The target was the ribonuclease P protein component from a Bacillota bacterium.

Target sequence: MGLPREMRLRRGADYRRAFAYGRRKANRLLTLYYLKNDQRVSRVGLVLGRRVGNAVQRNKVRRRLQEILRGRWNEIKDGRDLVLVVRKEAKDADFRQLAQAVADLTARAGLTKGDQDGMDDGSLEVDGGRP

Starting binder sequence: MIEVYVELRDEKGNVVGVLRLRFPSDMSIEDIMEEVLDAVEDFLDRKGKEPLSDYQIRITEVEVD

Predicted starting complex, target first:
């Protein structure tokens, strides 16, 4: 099952903006580009290159990531664009490893809804430059 | 045809790579971005083993027919 249309980053301009101006976090499996949008809803794009594997392997990883994102989407702060670039090390990752990789990046990027008012809304300019 | 120009910049803003790619005009944006990122990673591998996350990726598309 793919991502709902309203969750998908669907315009080239939106991808270009994320890659050019987005903040970046990475772990072993994924690279995350993210930035605040002005759409009131968050959106995500998945980018899997041939380094991840053949078409069958890439589709398997894509479907797993889509399921993970759908299951967590209500925990993600609103108003952010996300691009997940899948690294070659994800080729043989199972569902749990991919879920952990997504959770790691969204937490480190401050994209998870918290109980704190305004603590981290993705507009922090220094999240990659912490002292 | 769509021509895609890709400029890679380091954290200081220096241009470290320029790529030019072409795609059919009816290719989906998702597929275009996947091919672009493949080309970028190939380029970075040839220049060294820096991670993708070290770079800004500036993409410009131009329809050419």
């Amino acid at each position: 099952m793919g991502l709902p249309r309203e969750m998908r980053l669907r315009r080239g301009a939106d991808y270009r903006r994320a890659f050019a101006y987005g903040r970046r976090k990475a772990n072993r499996l994924l690279t995350l580009y993210y930035l605040k949008n002005d759409q009131r809803v968050s959106r995500v794009g998945l980018v899997l290159g041939r380094r991840v594997g053949n078409a069958v392997q890439r589709n398997k990883v894509r479907r797993r990531l889509q399921e993970i994102l759908r299951g967590r989407w209500n925990e993600i702060k609103d108003g952010r664009d996300l691009v997940l670039v899948v690294r070659k090390e994800a080729k043989d990752a199972d569902f749990r490893q991919l879920a952990q990789a997504v959770a790691d990046l969204t937490a480190r990027a401050g994209l998870t809804k918290g109980d704190q008012d305004g603590m981290d809304d993705g507009s922090l300019e220094v999240d990659g430059g912490r002292p | 045809m769509i021509e895609v120009y890709v400029e890679l910049r380091d954290e200081k803003g220096n241009v470290v790579g320029v790529l030019r790619l072409r795609f059919p005009s009816d290719m989906s944006i998702e597929d275009i971005m996947e091919e672009v990122l493949d080309a970028v990673e190939d380029f970075l591998d040839r220049k060294g083993k820096e991670p993708l996350s070290d770079y800004q990726i500036r993409i410009t598309e131009v329809e050419v027919d």

Nobody measured binding here; all structures and outcomes came from computational prediction.

## Variant 1

With Glu34Lys and Glu41Lys in its helix, the binder was predicted to grip far more loosely than the starting design, the initial baseline. Glu34 had formed a salt bridge with target Arg62 and hydrogen-bonded to the Leu48 backbone, while Glu41 had rested against target Arg51. The variant could not be placed reliably. Putting lysines beside arginines plausibly caused repulsion, though neither mutation was tested alone.

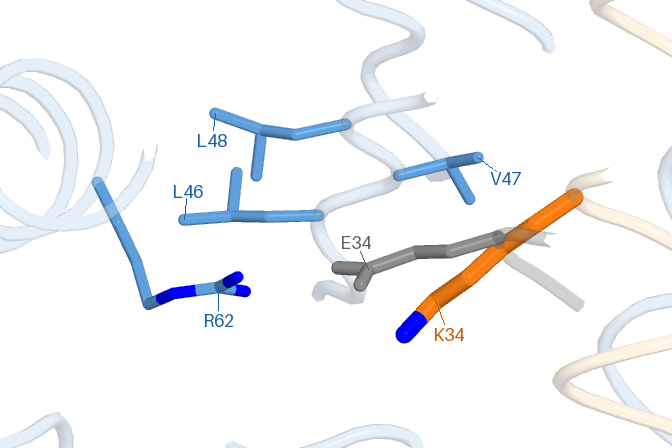
Glu34Lys beside target Val47, Leu48 and Arg62, with the old side chain gray, the new one orange and target residues blue. Only one of the repeated predictions is pictured each time, with dashes for its possible hydrogen bonds; the text counts only contacts that most of the models share.

## Variant 2

Glu11Arg with Ile59Phe was a probable impairment. Binder loop residue 11 lost its faint contact with target Arg24. On the third strand, Phe59 kept isoleucine's contacts with target Arg16 and Phe19 and added Tyr15, but binder Ile57 lost its backbone hydrogen bond to Phe19. The larger ring may have disturbed that backbone pairing.

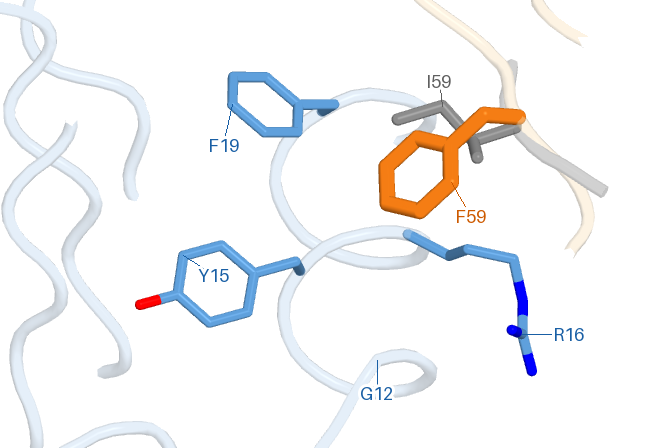
Ile59Phe near target Tyr15, Arg16 and Phe19.

## Variant 3

The Phe43Tyr and Ser53Ala variant performed on par with the baseline in the prediction. Helix position 43 had no lasting target contact with either ring. Loop position 53 hydrogen-bonded to target Arg24 through its backbone, which alanine could do equally well. The baseline stayed unchanged.

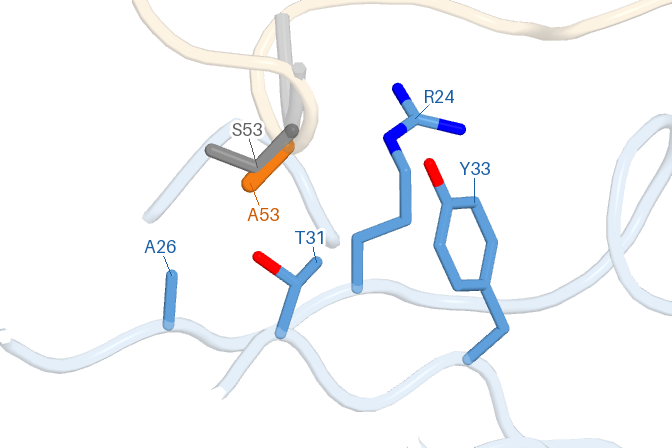
Ser53Ala near target Arg24, Ala26, Thr31 and Tyr33.

## Variant 4

The form carrying Ile29Met and Asp38Leu was computed to do far worse than the baseline, with no dependable placement. In the helix, Ile29 had sat against target Gly12 and Tyr15, and Asp38 had hydrogen-bonded to the target's Arg50 backbone. Leucine's side chain cannot make that bond, and methionine might have fitted poorly, so either could have been responsible.

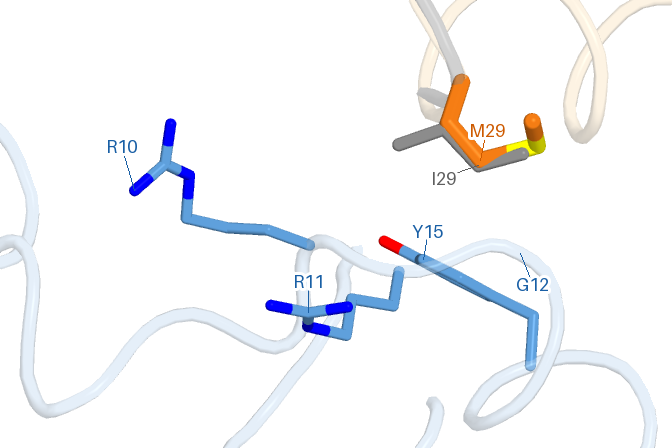
Ile29Met near target Gly12 and Tyr15.

## Variant 5

Once Asp42Glu was made, the predicted grip stayed about the same. The helix's salt bridge to target Arg51 faded to a glancing contact, suggesting that this bridge contributed little. Asp42 was retained.

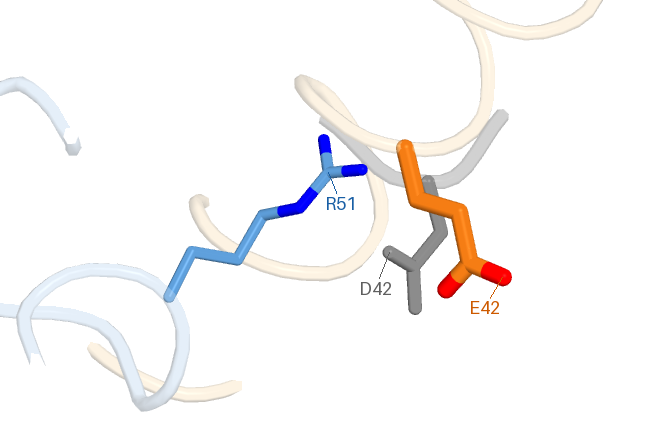
Asp42Glu beside target Arg51.

## Variant 6

Leu37Phe with Ser53Ala likely impaired binding. Helix residue 37 still touched the target's hydrophobic patch of Phe19, Val47 and Val85, but binder Ile57 lost its packing against Phe19. Ala53 kept its backbone bond and had been tolerated in variant 3, making crowding by phenylalanine the likelier explanation.

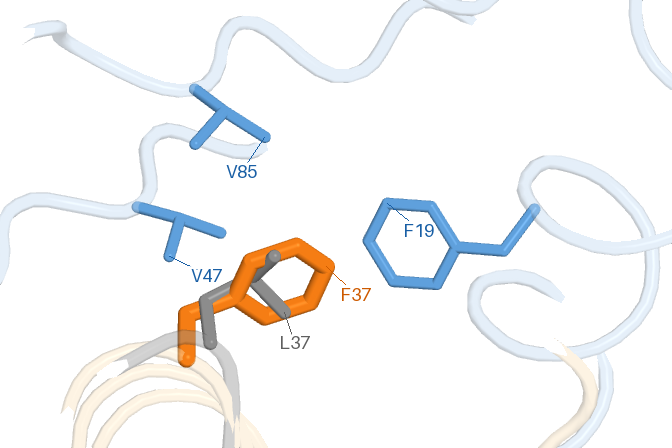
Leu37Phe among target Phe19, Val47 and Val85.

## Variant 7

The Asp54His variant was predicted to perform better than the baseline, and replaced it. This loop position only grazed target Arg24 before and after, and binder Ile59 lost contact with target Phe19. The contacts did not explain the gain.

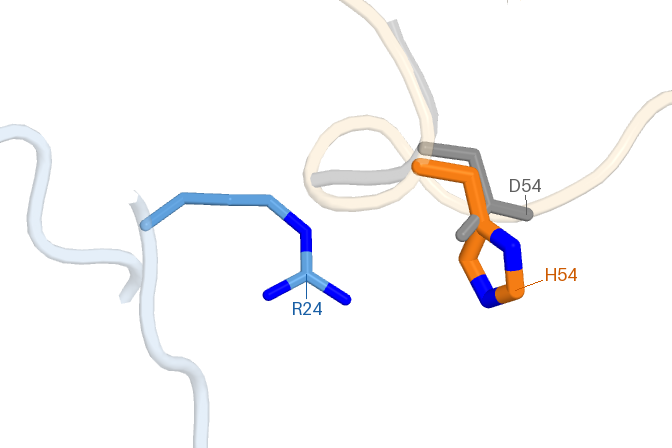
Asp54His beside target Arg24.

## Variant 8

The Glu41Thr form came out level with the baseline in the model and was not kept. Threonine leaned on target Arg51 as glutamate had, so a negative charge seemed dispensable here.

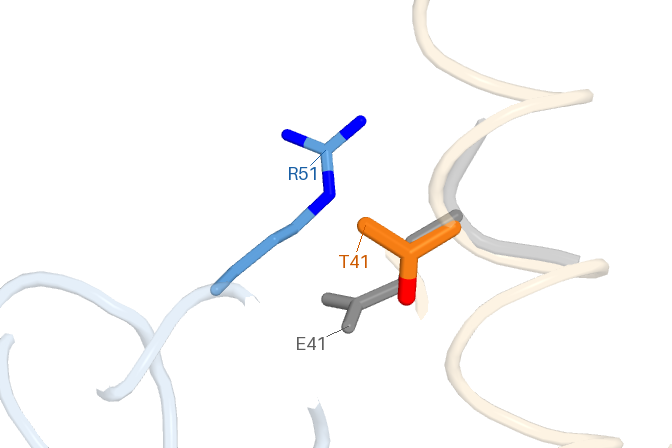
Glu41Thr beside target Arg51.

## Variant 9

With Glu41Tyr and Ile59Glu, the expected grip was far looser. Tyr41 added a backbone hydrogen bond to target Arg51, and Glu59 stayed against target Arg16 without forming a salt bridge. Meanwhile, binder Met33 and Leu37 lost target Phe19, and binder Leu52 lost target Val85. That weakened hydrophobic packing probably outweighed the new bond.

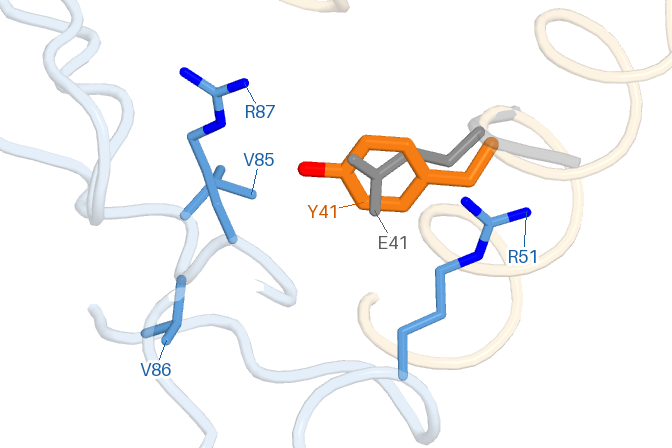
Glu41Tyr near target Arg51, Val85, Val86 and Arg87.

## Variant 10

Ile29Val with Glu34Asp gave a large predicted improvement, and both joined His54 in the baseline. Val29 touched target Tyr15 as well as Gly12, whereas Ile29 had by then reached only Gly12. Asp34 gave up target Val47 but kept the Arg62 salt bridge and the bond to the Leu48 backbone.

Elsewhere, binder Met33 lost target Phe19, while binder Leu52 gained target Thr31 and Tyr33. The shorter side chains may have let the binder seat better, though their separate contributions were unknown.

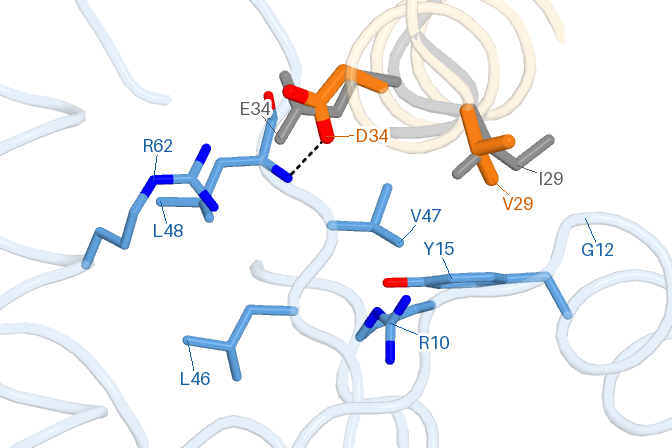
Glu34Asp and Ile29Val with target Gly12, Tyr15, Leu48 and Arg62.

## Variant 11

The Glu41Asp and Asp45Glu variant performed worse than the baseline in the model. In the helix, Glu45 kept the salt bridge to target Arg51 and added one to Lys88, but the shortened Asp41 only brushed Arg51. Binder Leu52 also lost its packing with target Thr31 and Tyr33, which the extra charge pair apparently could not offset.

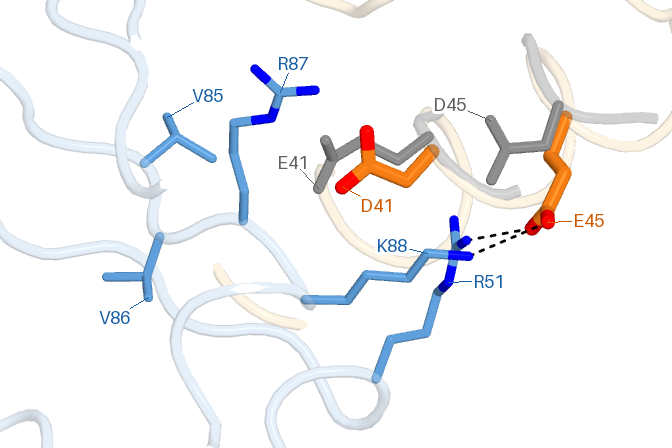
Glu41Asp and Asp45Glu near target Arg51 and Lys88.

## Variant 12

The form with Leu37Phe and Glu41Asp was predicted to fare far worse. Phe37 kept leucine's hydrophobic partners, and Asp41 gained a backbone hydrogen bond to target Arg51. However, binder Leu52 came away from target Thr31 and Tyr33, losing its backbone bond to Tyr33 too. The cost seemed to fall away from the mutated sites.

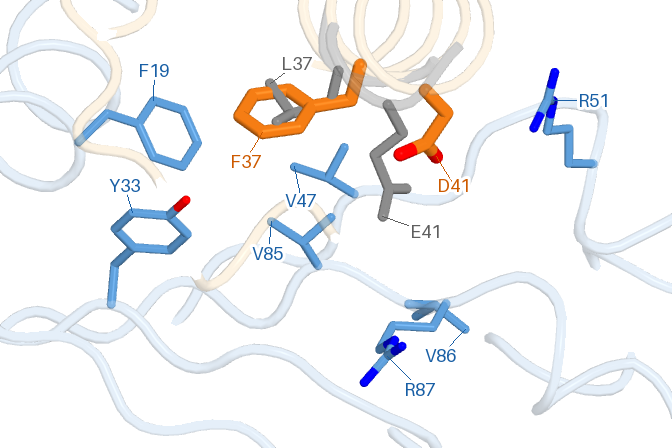
Leu37Phe and Glu41Asp near target Phe19, Val47, Arg51 and Val85.

## Variant 13

Once Glu41Asp and Gln56Arg were made, the modelled grip loosened greatly. Asp41 still lay against target Arg51. On the third strand, Gln56 had only skimmed the target, whereas Arg56 hydrogen-bonded to the backbones of target Ala20 and Gly22 but brought positive charge close to Arg24. Binder Leu52 and Tyr55 both lost their backbone bonds to target Tyr33, suggesting a displaced loop.

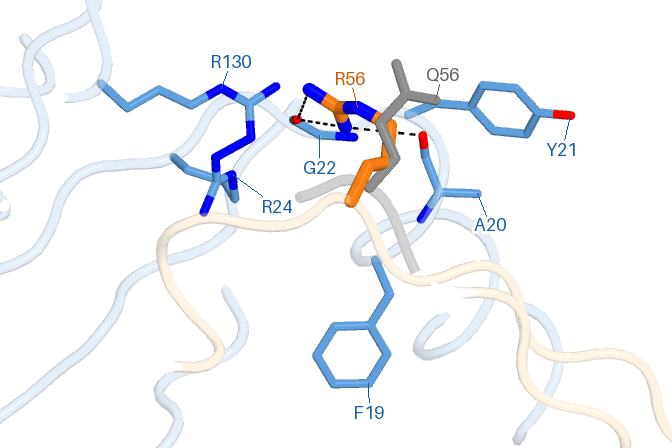
Gln56Arg near target Ala20, Gly22 and Arg24.

## Variant 14

Leu37Trp with Glu41Lys was probably a severe impairment, and the model found no trustworthy binding arrangement. Tryptophan may have overfilled leucine's place against target Phe19, Val47 and Val85, while lysine may have been repelled by target Arg51.

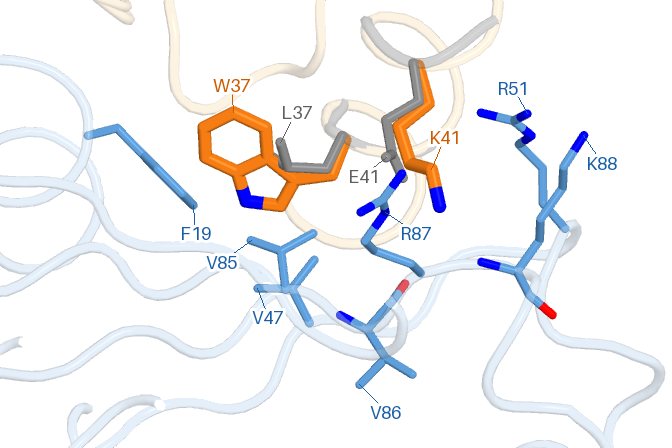
Leu37Trp and Glu41Lys laid onto the earlier design's pose, near target Phe19, Val47, Arg51 and Val85.

## Variant 15

The Asp45Met and Ser53Ile variant was computed to perform worse than the baseline. Met45 traded the salt bridge with target Arg51 for simple packing. Ile53 kept its backbone bond and added contact with target Arg24, Lys25 and Ala26, but neighboring binder Leu52 lost target Thr31 and its bond to Tyr33. Either the missing charge or the bulkier loop could have hurt.

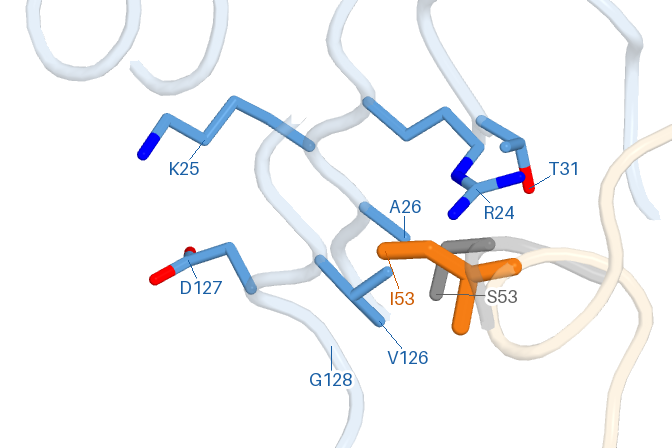
Ser53Ile near target Arg24, Lys25, Ala26 and Thr31.

## Variant 16

The form with Glu41Asp alone did far worse in the prediction. Aspartate still touched target Arg51, and only binder Leu52's contact with target Thr31 disappeared, which hardly explained so large a drop. Since threonine had been tolerated on an earlier baseline, length alone seemed an unlikely cause. Aspartate may have held its charge in an awkward place. This mutation could account for much of the damage in variants 11 to 13.

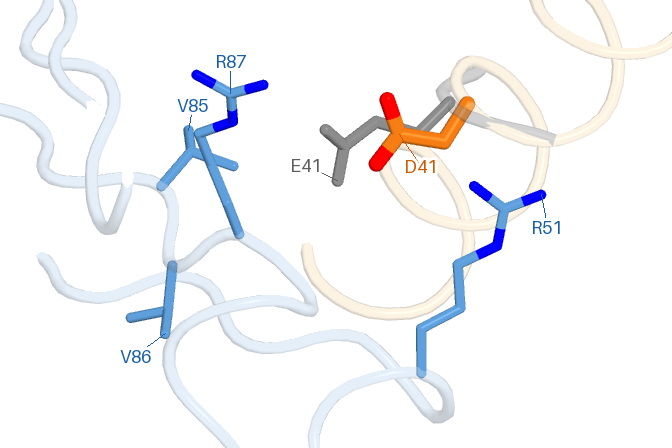
Glu41Asp near target Arg51, Val85, Val86 and Arg87.

## Variant 17

With Asp42Glu and Gln56Ala, the binder was expected to grip far more loosely. Both positions made only marginal contact before and after, yet binder Glu41 lost target Arg51, and binder Leu52 lost its packing with target Thr31 and Tyr33. Asp42Glu had been harmless earlier, which cast suspicion on Ala56, though the baseline had since changed.

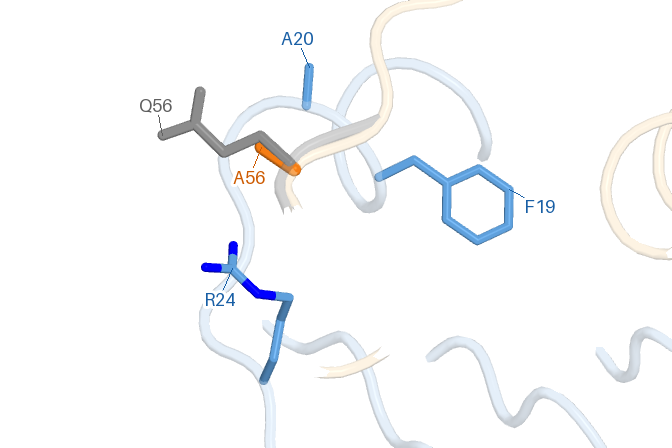
Gln56Ala near target Phe19, Ala20 and Arg24.

## Variant 18

Val29Thr with Leu37Phe was a large predicted impairment. The more polar Thr29 kept target Tyr15 but lost Gly12, while Phe37 retained leucine's partners. Binder Asp42 and Asp45 gained salt bridges with target Arg51 and Lys88, respectively, but binder Leu52 again lost target Thr31 and Tyr33. Extra salt bridges seemed a poor substitute for that fit.

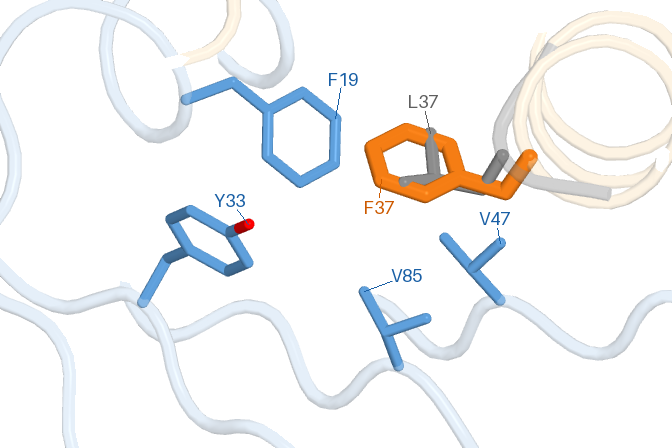
Leu37Phe near target Phe19, Tyr33, Val47 and Val85.

## Variant 19

The Gln56Arg variant performed worse than the baseline in the model. As in variant 13, arginine bonded to the target's Ala20 and Gly22 backbones and approached Arg24, while binder Leu52 and Tyr55 lost their bonds to target Tyr33. Arg56 alone was therefore enough to loosen the loop's contacts, perhaps through repulsion from Arg24.

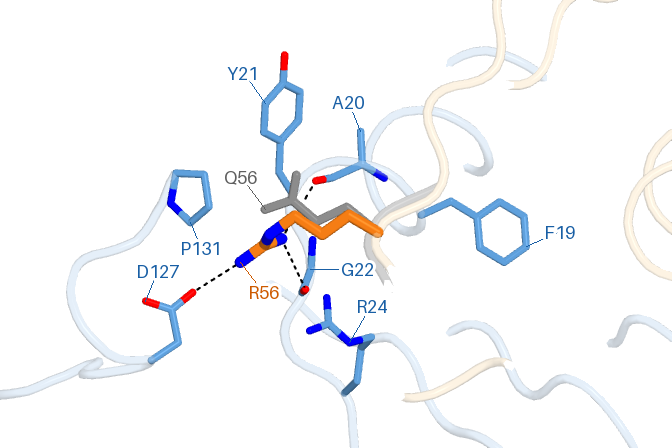
Gln56Arg near target Ala20, Gly22 and Arg24.

## What the predictions favored

The best design was variant 10, carrying Ile29Val, Glu34Asp and Asp54His. It had a confidently modelled interface and was predicted to bind far better than the start.

Final binder sequence: MIEVYVELRDEKGNVVGVLRLRFPSDMSVEDIMDEVLDAVEDFLDRKGKEPLSHYQIRITEVEVD

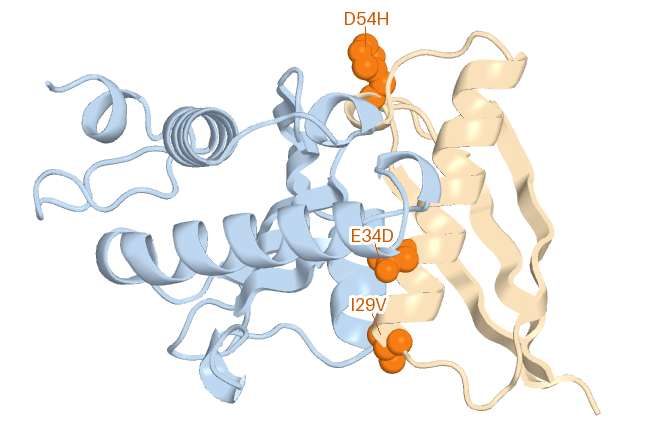
The final complex, with the target pale blue, the binder pale orange and side chains that differ from the start as orange spheres.

Along the binder's helix, the predictions favored modest hydrophobic side chains: Val29 against target Gly12 and Tyr15, and Leu37 against target Phe19, Val47 and Val85. They also favored acids facing the target's arginines, with Asp34 at Arg62, Glu35 and Asp38 at Arg50, and Asp45 at Arg51. Position 41 accepted glutamate or threonine, but not aspartate.

Beyond the helix, binder Ile57 paired with the backbone of target Phe19 and Ala20, and binder Ile59 and Glu61 met target Arg16. The favored loop had a small residue at 53, histidine at 54, and Leu52 against target Thr31, Tyr33 and Val85. Every later variant that could be placed lost part of that Leu52 contact and fared worse.

The predictions argued against arginine at binder position 56 and, from combined mutations only, against aromatics at 37 and lysines facing the target's arginines. New salt bridges or hydrogen bonds did not pay when they came at the expense of the existing packing and backbone pairing.